Reading a minibinder against a FabA-like domain, one replacement at a time

The target is a FabA-like domain from a Deltaproteobacteria bacterium.

Target sequence: MTESSNTWLPLRNVHTTPEGRWESNAQFGSSAEWFSGHFEGYPLLPGVTLLALAAETVKIKGREEGRTLGVLSLLGVRFKDFVFPGSELLISIAAMPPFARANLDFQITCQDKVAAQGVLIVTENAPCE

Starting binder, the first parent sequence: NFYKMFKKLRKKLKKMTDEEAIKFFYGSDKKKLKKPIKLDKKGGGKFKEKLIKLIERLEKYFQ

A model of the two together, with the target as the first chain:
Amino acid sequence: MTESSNTWLPLRNVHTTPEGRWESNAQFGSSAEWFSGHFEGYPLLPGVTLLALAAETVKIKGREEGRTLGVLSLLGVRFKDFVFPGSELLISIAAMPPFARANLDFQITCQDKVAAQGVLIVTENAPCE
Amino acid sequence: NFYKMFKKLRKKLKKMTDEEAIKFFYGSDKKKLKKPIKLDKKGGGKFKEKLIKLIERLEKYFQ
């Protein structure tokens, strides 16, 4: 029985919505490592954590569908609101179509306000290095 | 597979000032700050160093 020892990416309720989107939830307590040093007396969740939640959602859904997915890059990413400890997050991403590459819009809301949004450029069968 | 995205972000962060990094990675709406985020000289570089280390761990995790 192991939650991530880092509580890095504690996704819950990973699912496909009736509209065909990939969604998940997350929440970080005040002791989460992401808040360390960011900032004294004013803990804020970094935008990279939100992107990591989106990436993890894609990874989990890809595995469920038997697909090896990767994120090549980002387009138009904006971090639009602060995320404080204890806030409930909803990650919502367009599902990957049966293409080798697609632009997937994503949105992360924090208590019904958009905290992050943008586009993931997602690939299947990650490029050779 | 996902590490390339985070690698690009880490490189971008290294080129940013602390103020640019805060605006980009934490949002730009200063109206919501109840008090200023204080970047003391001892902590200014440390803020970015800690964030870079977190991104490096993400690169490894998603590798």

No laboratory test stands behind what follows: the structures and the effects on binding are all computed by a model.

What happens if the first variant makes two replacements in the binder, F2->I in the loop before helix 1 and F47->W in helix 4?

Prediction: this variant scores level with the parent sequence, which stays in place. Binder F2 lies against target A55, V58, K59, L69, G70 and V71; I2 keeps only V71 but gains a backbone-to-backbone hydrogen bond with it. W47 holds the same target neighbors as F47, H38 and F39. A plausible reading is that one large aromatic stands in for another at position 47, while the new hydrogen bond offsets lost packing at position 2.

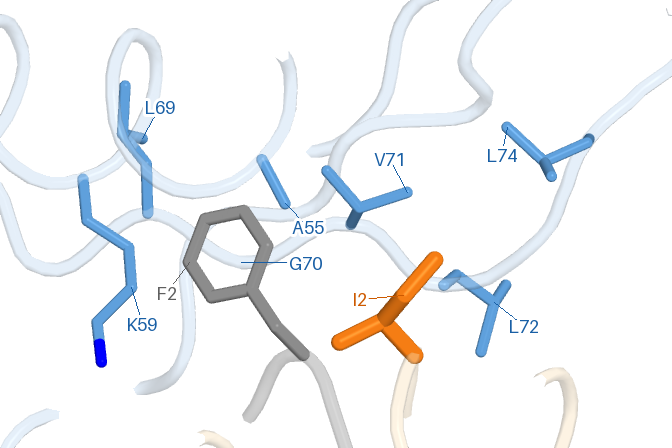
Close-up of F2->I, with the old side chain in gray, the new one in orange and target residues including A55, L69, G70 and V71 in blue. Only one of the repeated predictions is pictured each time, with dashes for its possible hydrogen bonds; the text goes by what most predictions agree on, which may be fewer bonds.

Next, from the same parent, how does a variant with K8->L in helix 1, Y26->L in the loop after helix 2 and L58->V in helix 4 fare?

Prediction: it scores far below the parent sequence, which is kept. In the parent, the K8 side chain hydrogen-bonds to the backbone of target L72, Y26 rests on H38, F39, L44, L45 and P46, and L58 fills a space beside W8, W34 and A52. The model finds no dependable pose for the variant, so new contacts cannot be read. All three replacements shrink a side chain or remove its polarity, which may matter, but the blame cannot be divided.

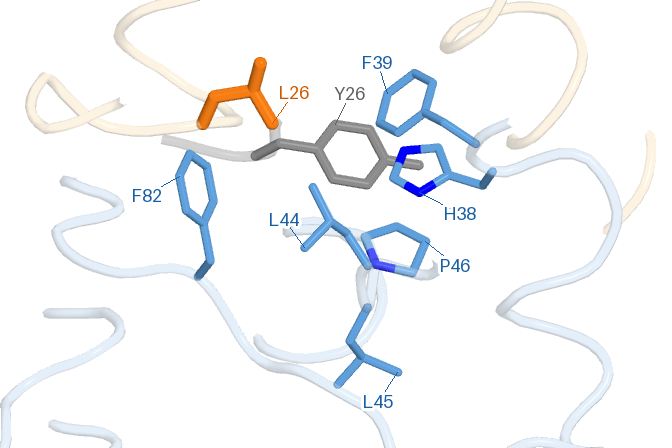
Close-up of Y26->L near target residues H38, F39, L44, L45 and P46.

Would two loop replacements, S28->G between helices 2 and 3 and G45->F between helices 3 and 4, change the picture?

Prediction: the pair is expected to help, and the variant becomes the new parent sequence. The direct contacts explain little. S28 only grazes target R78 and F79, G28 only grazes F79 through F82, and F45 has no lasting contact with the target. Elsewhere the binder's first residues resettle: Y3 reaches G70, K4 reaches L72 and M5 gains a backbone hydrogen bond with L72, while F2 gives up A55, V58 and K59. Which replacement drives this is unresolved.

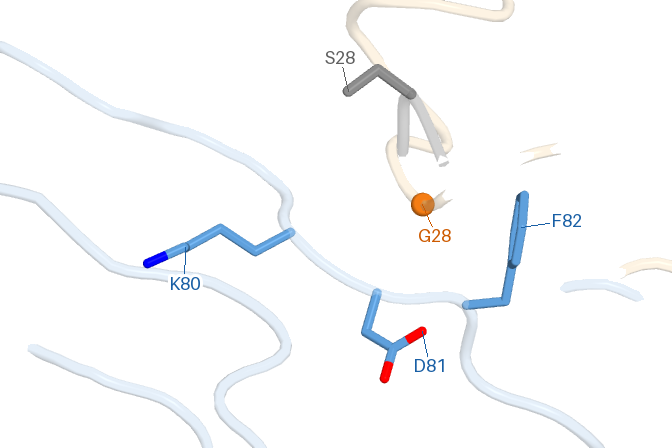
Close-up of S28->G, with the old binder laid onto the new pose, near target residues K80, D81 and F82.

Now take the updated parent. What does K8->R in helix 1 do alongside L58->H in helix 4?

Prediction: binding is predicted to diminish greatly, and the parent sequence stays. There, K8 sits against target S73 and L58 against W8, W34 and A52. No trustworthy pose emerges for the variant. K8->R preserves the positive charge, so the more likely problem is a polar histidine replacing leucine in a greasy pocket, though the two were not separated.

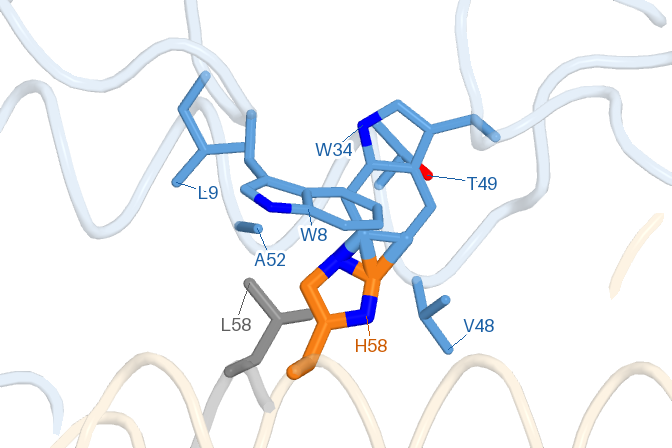
Close-up of L58->H near target residues W8, W34 and A52.

Suppose three replacements arrive together: Y26->A in the loop after helix 2, K32->R in helix 3 and F62->Y near the end of helix 4. Better or worse?

Prediction: this one scores below the parent sequence, which remains. Y26 loses its hydrogen bond to target H38 and its packing on H38, F39, L44, L45 and P46; A26 merely grazes F79 and F82. R32 gains a salt bridge with D81. Y62 gains hydrogen bonds to E56 and to the backbone of A52 and E56, but keeps packing only on K59. The new polar contacts probably do not repay the lost aromatic surface at position 26, though that remains an inference from a mixed variant.

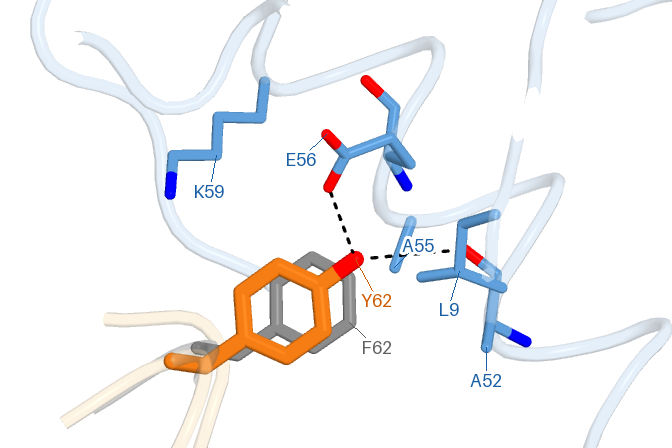
Close-up of F62->Y near target residues L9, A52, A55, E56 and K59.

Can the hydrophobic residues be exchanged more freely, with M5->F in helix 1 and F25->T in helix 2?

Prediction: the variant scores far below the parent sequence, and neither replacement is kept. M5 touches target L51, V71 and L74 and shares a backbone hydrogen bond with L72; F5 keeps L51 and L74 only. T25 retains the backbone hydrogen bond with G47 but trades V48 for P46. A small, partly polar threonine offers less greasy surface than phenylalanine, which may contribute, as may the disturbance around position 5.

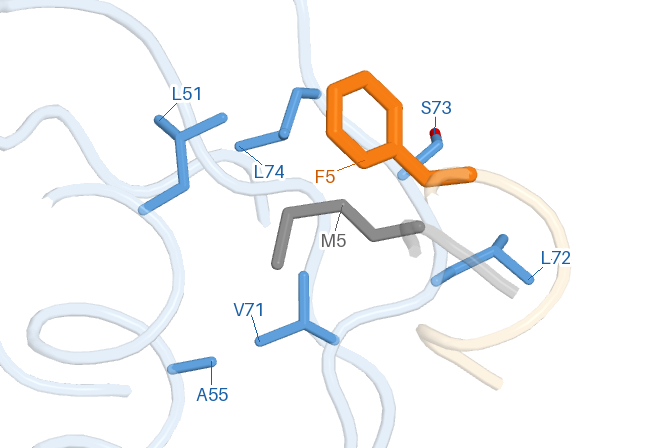
Close-up of M5->F near target residues L51, V71, L72 and L74.

What if G28->S restores the starting residue in its loop while Y61->F removes a hydroxyl in helix 4?

Prediction: no real change is expected, so the parent sequence stands. S28 gains hydrogen bonds to the backbone of target F79, one from its own backbone and one from its side chain. F61 keeps the packing of Y61 on N6, L9 and E56 but loses the hydrogen bond to E56. Gains and losses may cancel; the aromatic ring at 61 appears to carry much of that residue's contact.

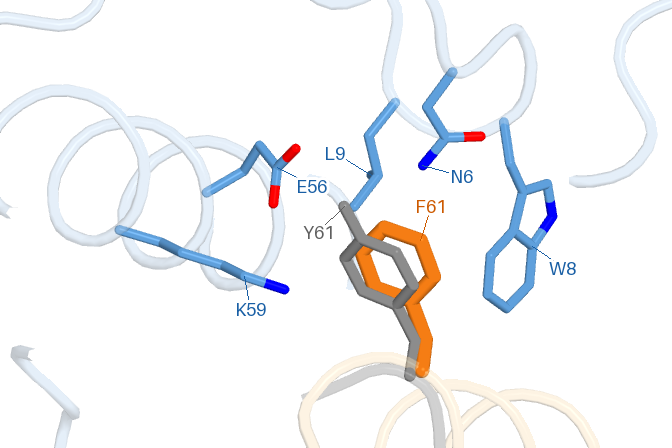
Close-up of Y61->F near target residues N6, L9 and E56.

How does the interface take three changes of character, K4->R in helix 1 with R57->L and L58->R in helix 4?

Prediction: a large loss is predicted, and the parent sequence is retained. K4 packs on target L72, R57 packs on W8 and forms a salt bridge with E33, and L58 packs on W8, W34 and A52. The variant has no reliable pose. Helix 4 loses the charge facing E33 and places another charge where leucine was buried, a likely but unisolated cause.

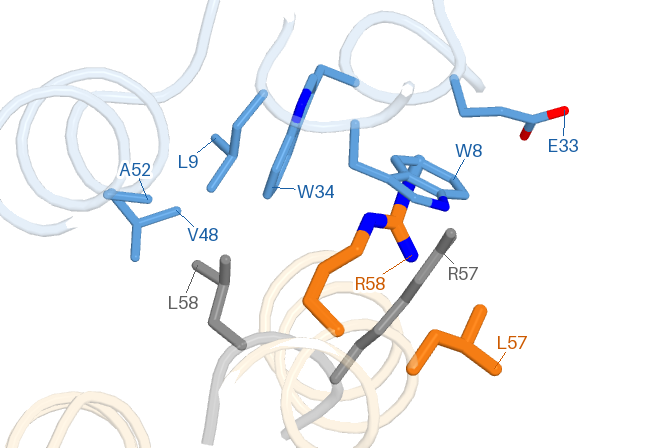
Close-up of L58->R and R57->L near target residues W8, E33, W34 and A52.

Are gentler exchanges tolerated, such as Y3->W before helix 1, L33->Y in helix 3 and R57->K in helix 4?

Prediction: the variant scores about even with the parent sequence, which is not replaced. W3 loses the side-chain hydrogen bond to the backbone of target L69 but spreads over A55, L69, G70 and V71. Y33 gains a hydrogen bond to D81 and still packs on F82. K57 keeps both W8 and the salt bridge with E33. The common thread seems to be preserved character: an aromatic at 3, a positive charge at 57.

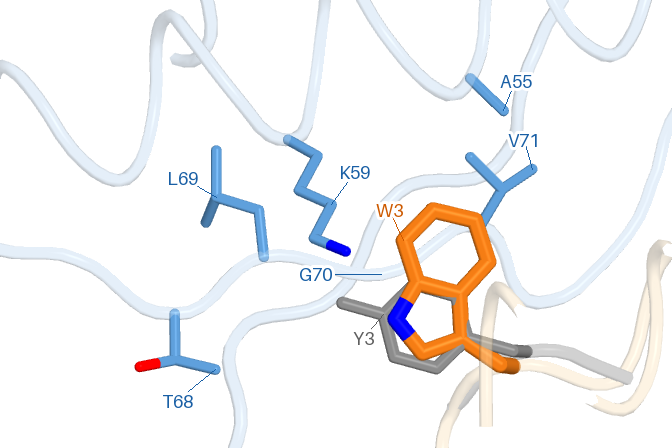
Close-up of Y3->W near target residues A55, L69, G70 and V71.

Does more bulk in helix 4 help, if L51->F comes with F24->Q in helix 2 and K30->V in helix 3?

Prediction: it is expected to hurt, and the parent sequence holds its place. F51 touches target W34 and H38 as well as P46, the one neighbor of L51. Meanwhile Q24 only grazes F79, where F24 had packed, and position 30 barely meets F82 either way. The loss of an aromatic at 24 may outweigh the added contact at 51, but the binder's first helix also shifts, so the cause stays open.

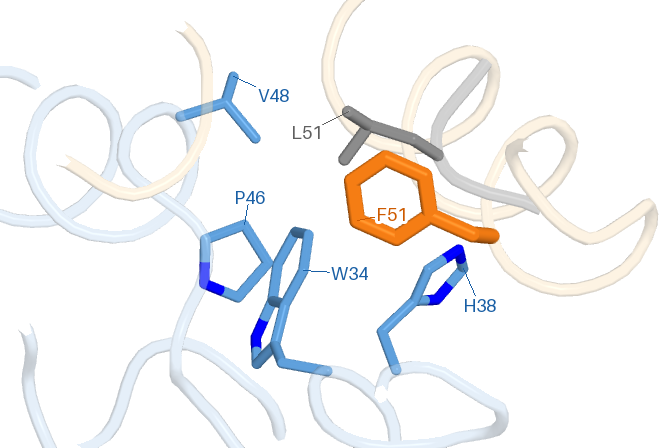
Close-up of L51->F near target residues W34, H38 and P46.

What follows from R57->E and Y61->G, both in helix 4?

Prediction: this variant falls far below the parent sequence, which carries on. R57 pairs with target E33 and packs on W8; Y61 packs on N6, L9 and E56 and hydrogen-bonds to E56. No secure pose is found with the replacements. An acid at 57 would face the target's acidic E33, and glycine has no side chain to pack, so both changes look unfavorable, in unknown proportion.

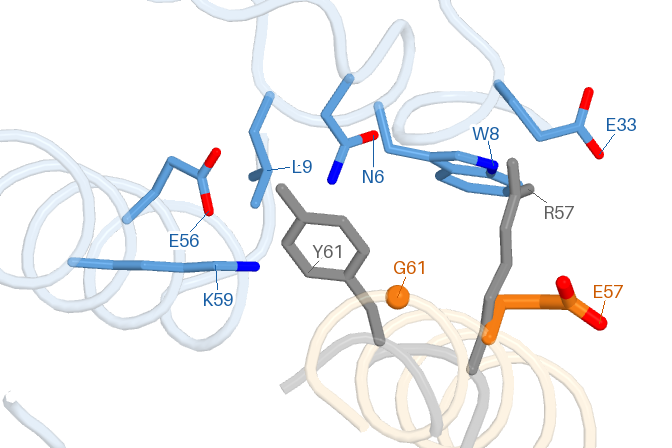
Close-up of Y61->G and R57->E near target residues W8, L9, E33 and E56.

Three more positions change at once: Y3->L before helix 1, and L54->F and F62->Q in helix 4. What is the result?

Prediction: binding is predicted to diminish sharply, leaving the parent sequence as it was. L3 loses all lasting contact with the target, including the packing on L69 and G70. F54 keeps W8, E33 and W34 and adds H38. Q62 merely brushes K59, where F62 had packed on L9, A52, A55, E56 and K59. Losing aromatic surface at 3 and 62 is the likeliest explanation, with their shares unknown.

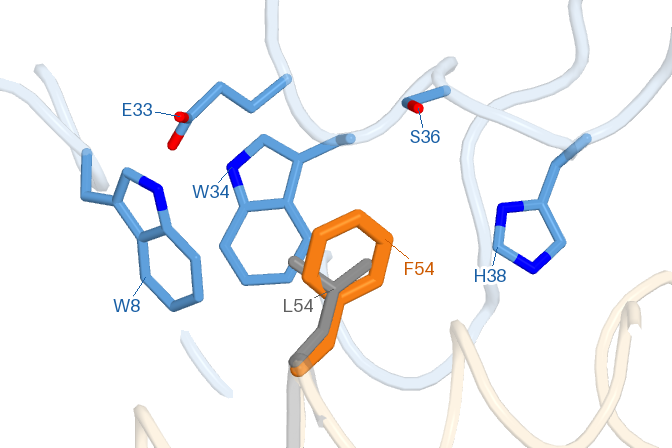
Close-up of L54->F near target residues W8, E33, W34 and H38.

And if the replacements are N1->G at the start of the chain, P36->L in helix 3 and K50->W in helix 4?

Prediction: together they are predicted to boost binding, and all three enter the new parent sequence. L36 packs on target F39, Y42, L44 and F82, where P36 only grazed Y42. W50 packs on H38 and P46, while K50 had packed on G37. Position 1 makes only fleeting contact before and after. Added hydrophobic surface at 36 and 50 fits the gain, though neither was tested alone.

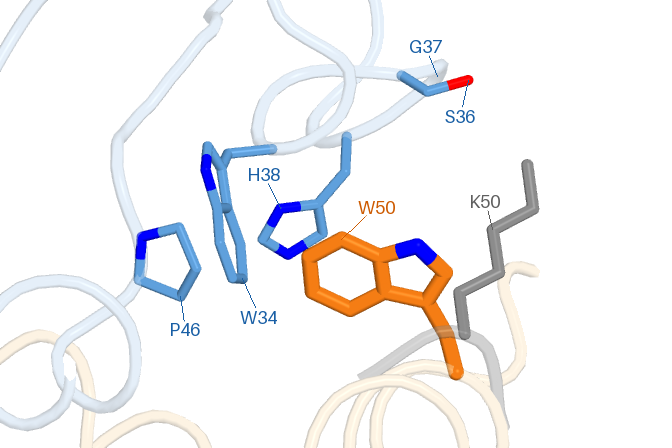
Close-up of K50->W near target residues G37, H38 and P46.

With that parent in place, do K4->I in helix 1 and K34->E in helix 3 matter?

Prediction: hardly at all, and the parent sequence is unchanged. I4 repeats every listed contact of K4: the backbone hydrogen bond with target V71 and packing on L72 and C128. Position 34 has no lasting target contact with either residue. Lysine's charge at 4 therefore seems unnecessary here.

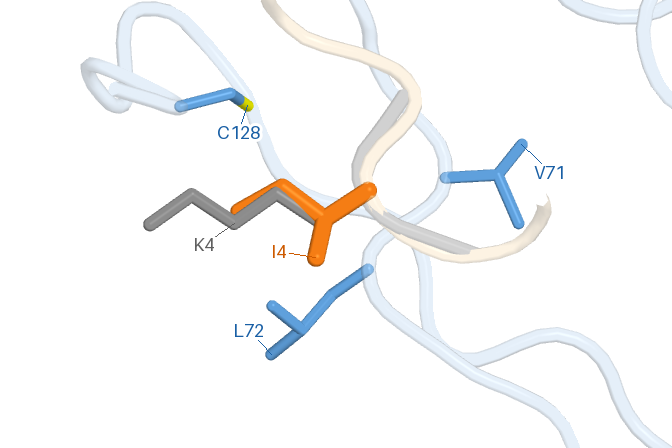
Close-up of K4->I near target residues V71, L72 and C128.

Is an added hydroxyl acceptable in F25->Y, in helix 2, when D40->L changes helix 3 as well?

Prediction: the variant scores below the parent sequence, so neither is adopted. Y25 keeps the backbone hydrogen bond with target G47 and packing on V48, losing only its packing on G47. L40 packs on F39 just as D40 did. F47 elsewhere releases H38. These small differences do not clearly explain the drop.

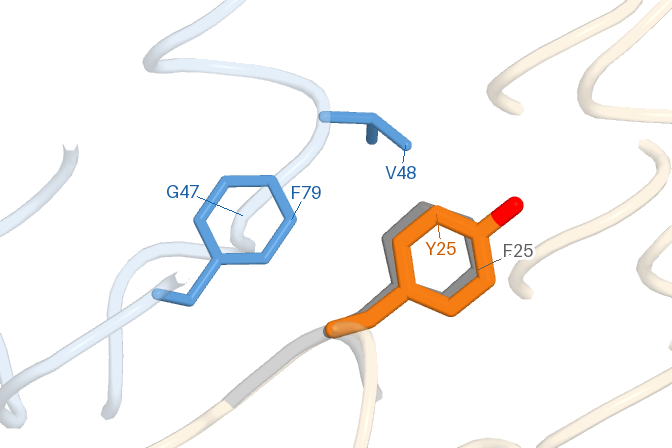
Close-up of F25->Y near target residues G47 and V48.

What if F6->E places an acid in helix 1 while W50->F and L54->V trim helix 4?

Prediction: the expected harm is large, and the parent sequence survives intact. F6 packs on target V48, A52 and A55; E6 has no lasting contact there. F50 still packs on H38 and P46 and adds W34, and V54 still packs on W34. The charged residue in a hydrophobic site is the natural suspect, since the other two positions keep their main neighbors, but no variant isolates it.

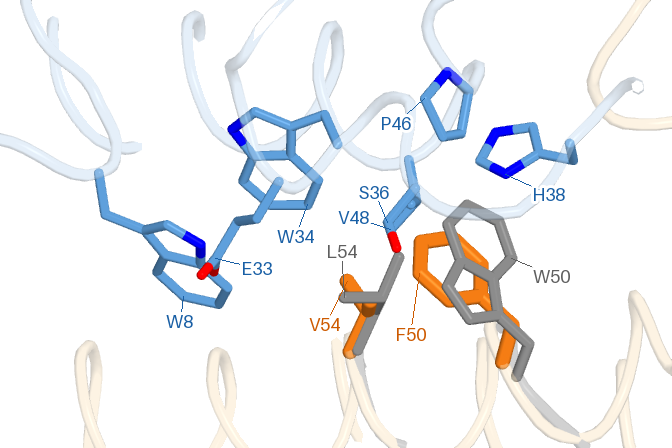
Close-up of W50->F and L54->V near target residues W34, H38 and P46.

K4->I now returns with two different partners, K32->E and G43->K, both in helix 3. Does the company matter?

Prediction: this variant scores above the parent sequence and takes its place. I4 keeps the backbone hydrogen bond with target V71 and packing on L72, exchanging C128 for P127. E32 gives up the salt bridge with D81 but packs on Y42 and F82. K43 gains packing and a salt bridge with E40, where G43 had no lasting contact. Since K4->I was neutral alongside K34->E, the new opposite-charge pair at 43 is a reasonable, unproven source of the gain.

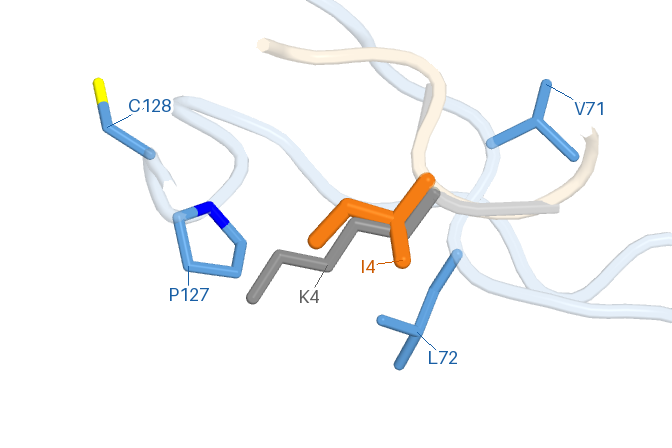
Close-up of K4->I near target residues V71, L72, P127 and C128.

Starting from this newest parent, what do F2->Y before helix 1, G28->A in the loop and K43->S in helix 3 do?

Prediction: the trio is expected to hurt, and the parent sequence keeps its residues. Y2 retains the contacts of F2 with target T68, N125, A126 and V71 and adds P127. A28 still makes only light contact. S43 loses the salt bridge and merely grazes E40. The missing charge pair is the clearest loss, though the other replacements cannot be excluded.

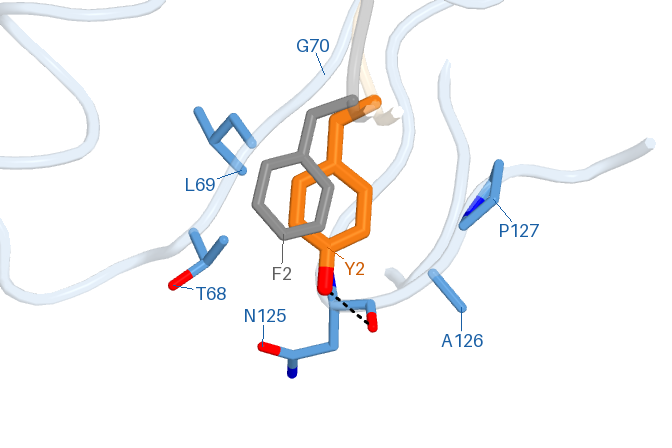
Close-up of F2->Y near target residues T68, N125, A126 and P127.

Finally, how do L9->M in helix 1, F24->H in helix 2 and E32->I in helix 3 compare?

Prediction: the variant is rated on a par with the parent sequence, which remains the reference. M9 packs on target V48 and L51, where L9 only grazed L51. H24 loses the packing of F24 on F79. I32 holds Y42 and F82 just as E32 did. The gain at 9 may balance the loss at 24, and a charge at 32 does not appear essential.

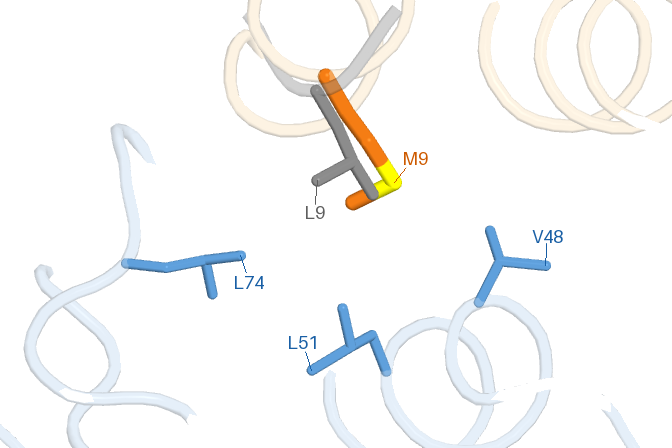
Close-up of L9->M near target residues V48 and L51.

The best design overall is the variant that joined K4->I, K32->E and G43->K to the earlier gains. It is predicted to score far above the starting binder, with a confident modelled interface.

Final binder sequence: GFYIMFKKLRKKLKKMTDEEAIKFFYGGDKKELKKLIKLDKKKGFKFKEWLIKLIERLEKYFQ

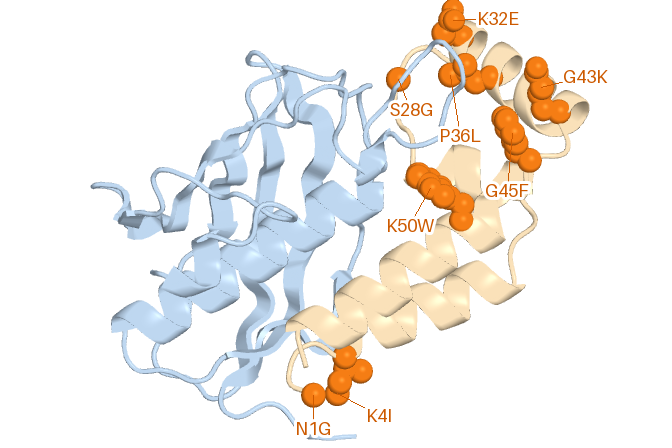
The whole final complex, with the target in pale blue, the binder in pale orange and the side chains that differ from the start as orange spheres.

What does this target want from a binder? The predictions favor a broad hydrophobic face with a few well-placed charges. In helix 4, L58 belongs beside target W8, W34 and A52: the variants carrying valine, histidine or arginine there all fall far behind, although each had partners. Position 57 favors a positive charge toward E33; lysine is tolerated, while leucine and glutamate appear only in poor variants. Aromatics suit positions 61 and 62, with phenylalanine acceptable at 61. Tryptophan at 50 arrives in a winning group.

Near the start of the chain, an aromatic suits position 3 and phenylalanine suits position 6, while position 4 accepts isoleucine. Y26 makes wide contact around F39 and L44 to P46, and both variants that shorten it lose ground. In helix 3, leucine at 36 and lysine at 43, facing E40, come with gains, while position 32 tolerates several kinds of side chain. The main things to avoid are charge inside the hydrophobic patches, an acid facing E33, and small residues where an aromatic covers the surface. Because the replacements always came in groups, these remain predicted tendencies rather than proven rules.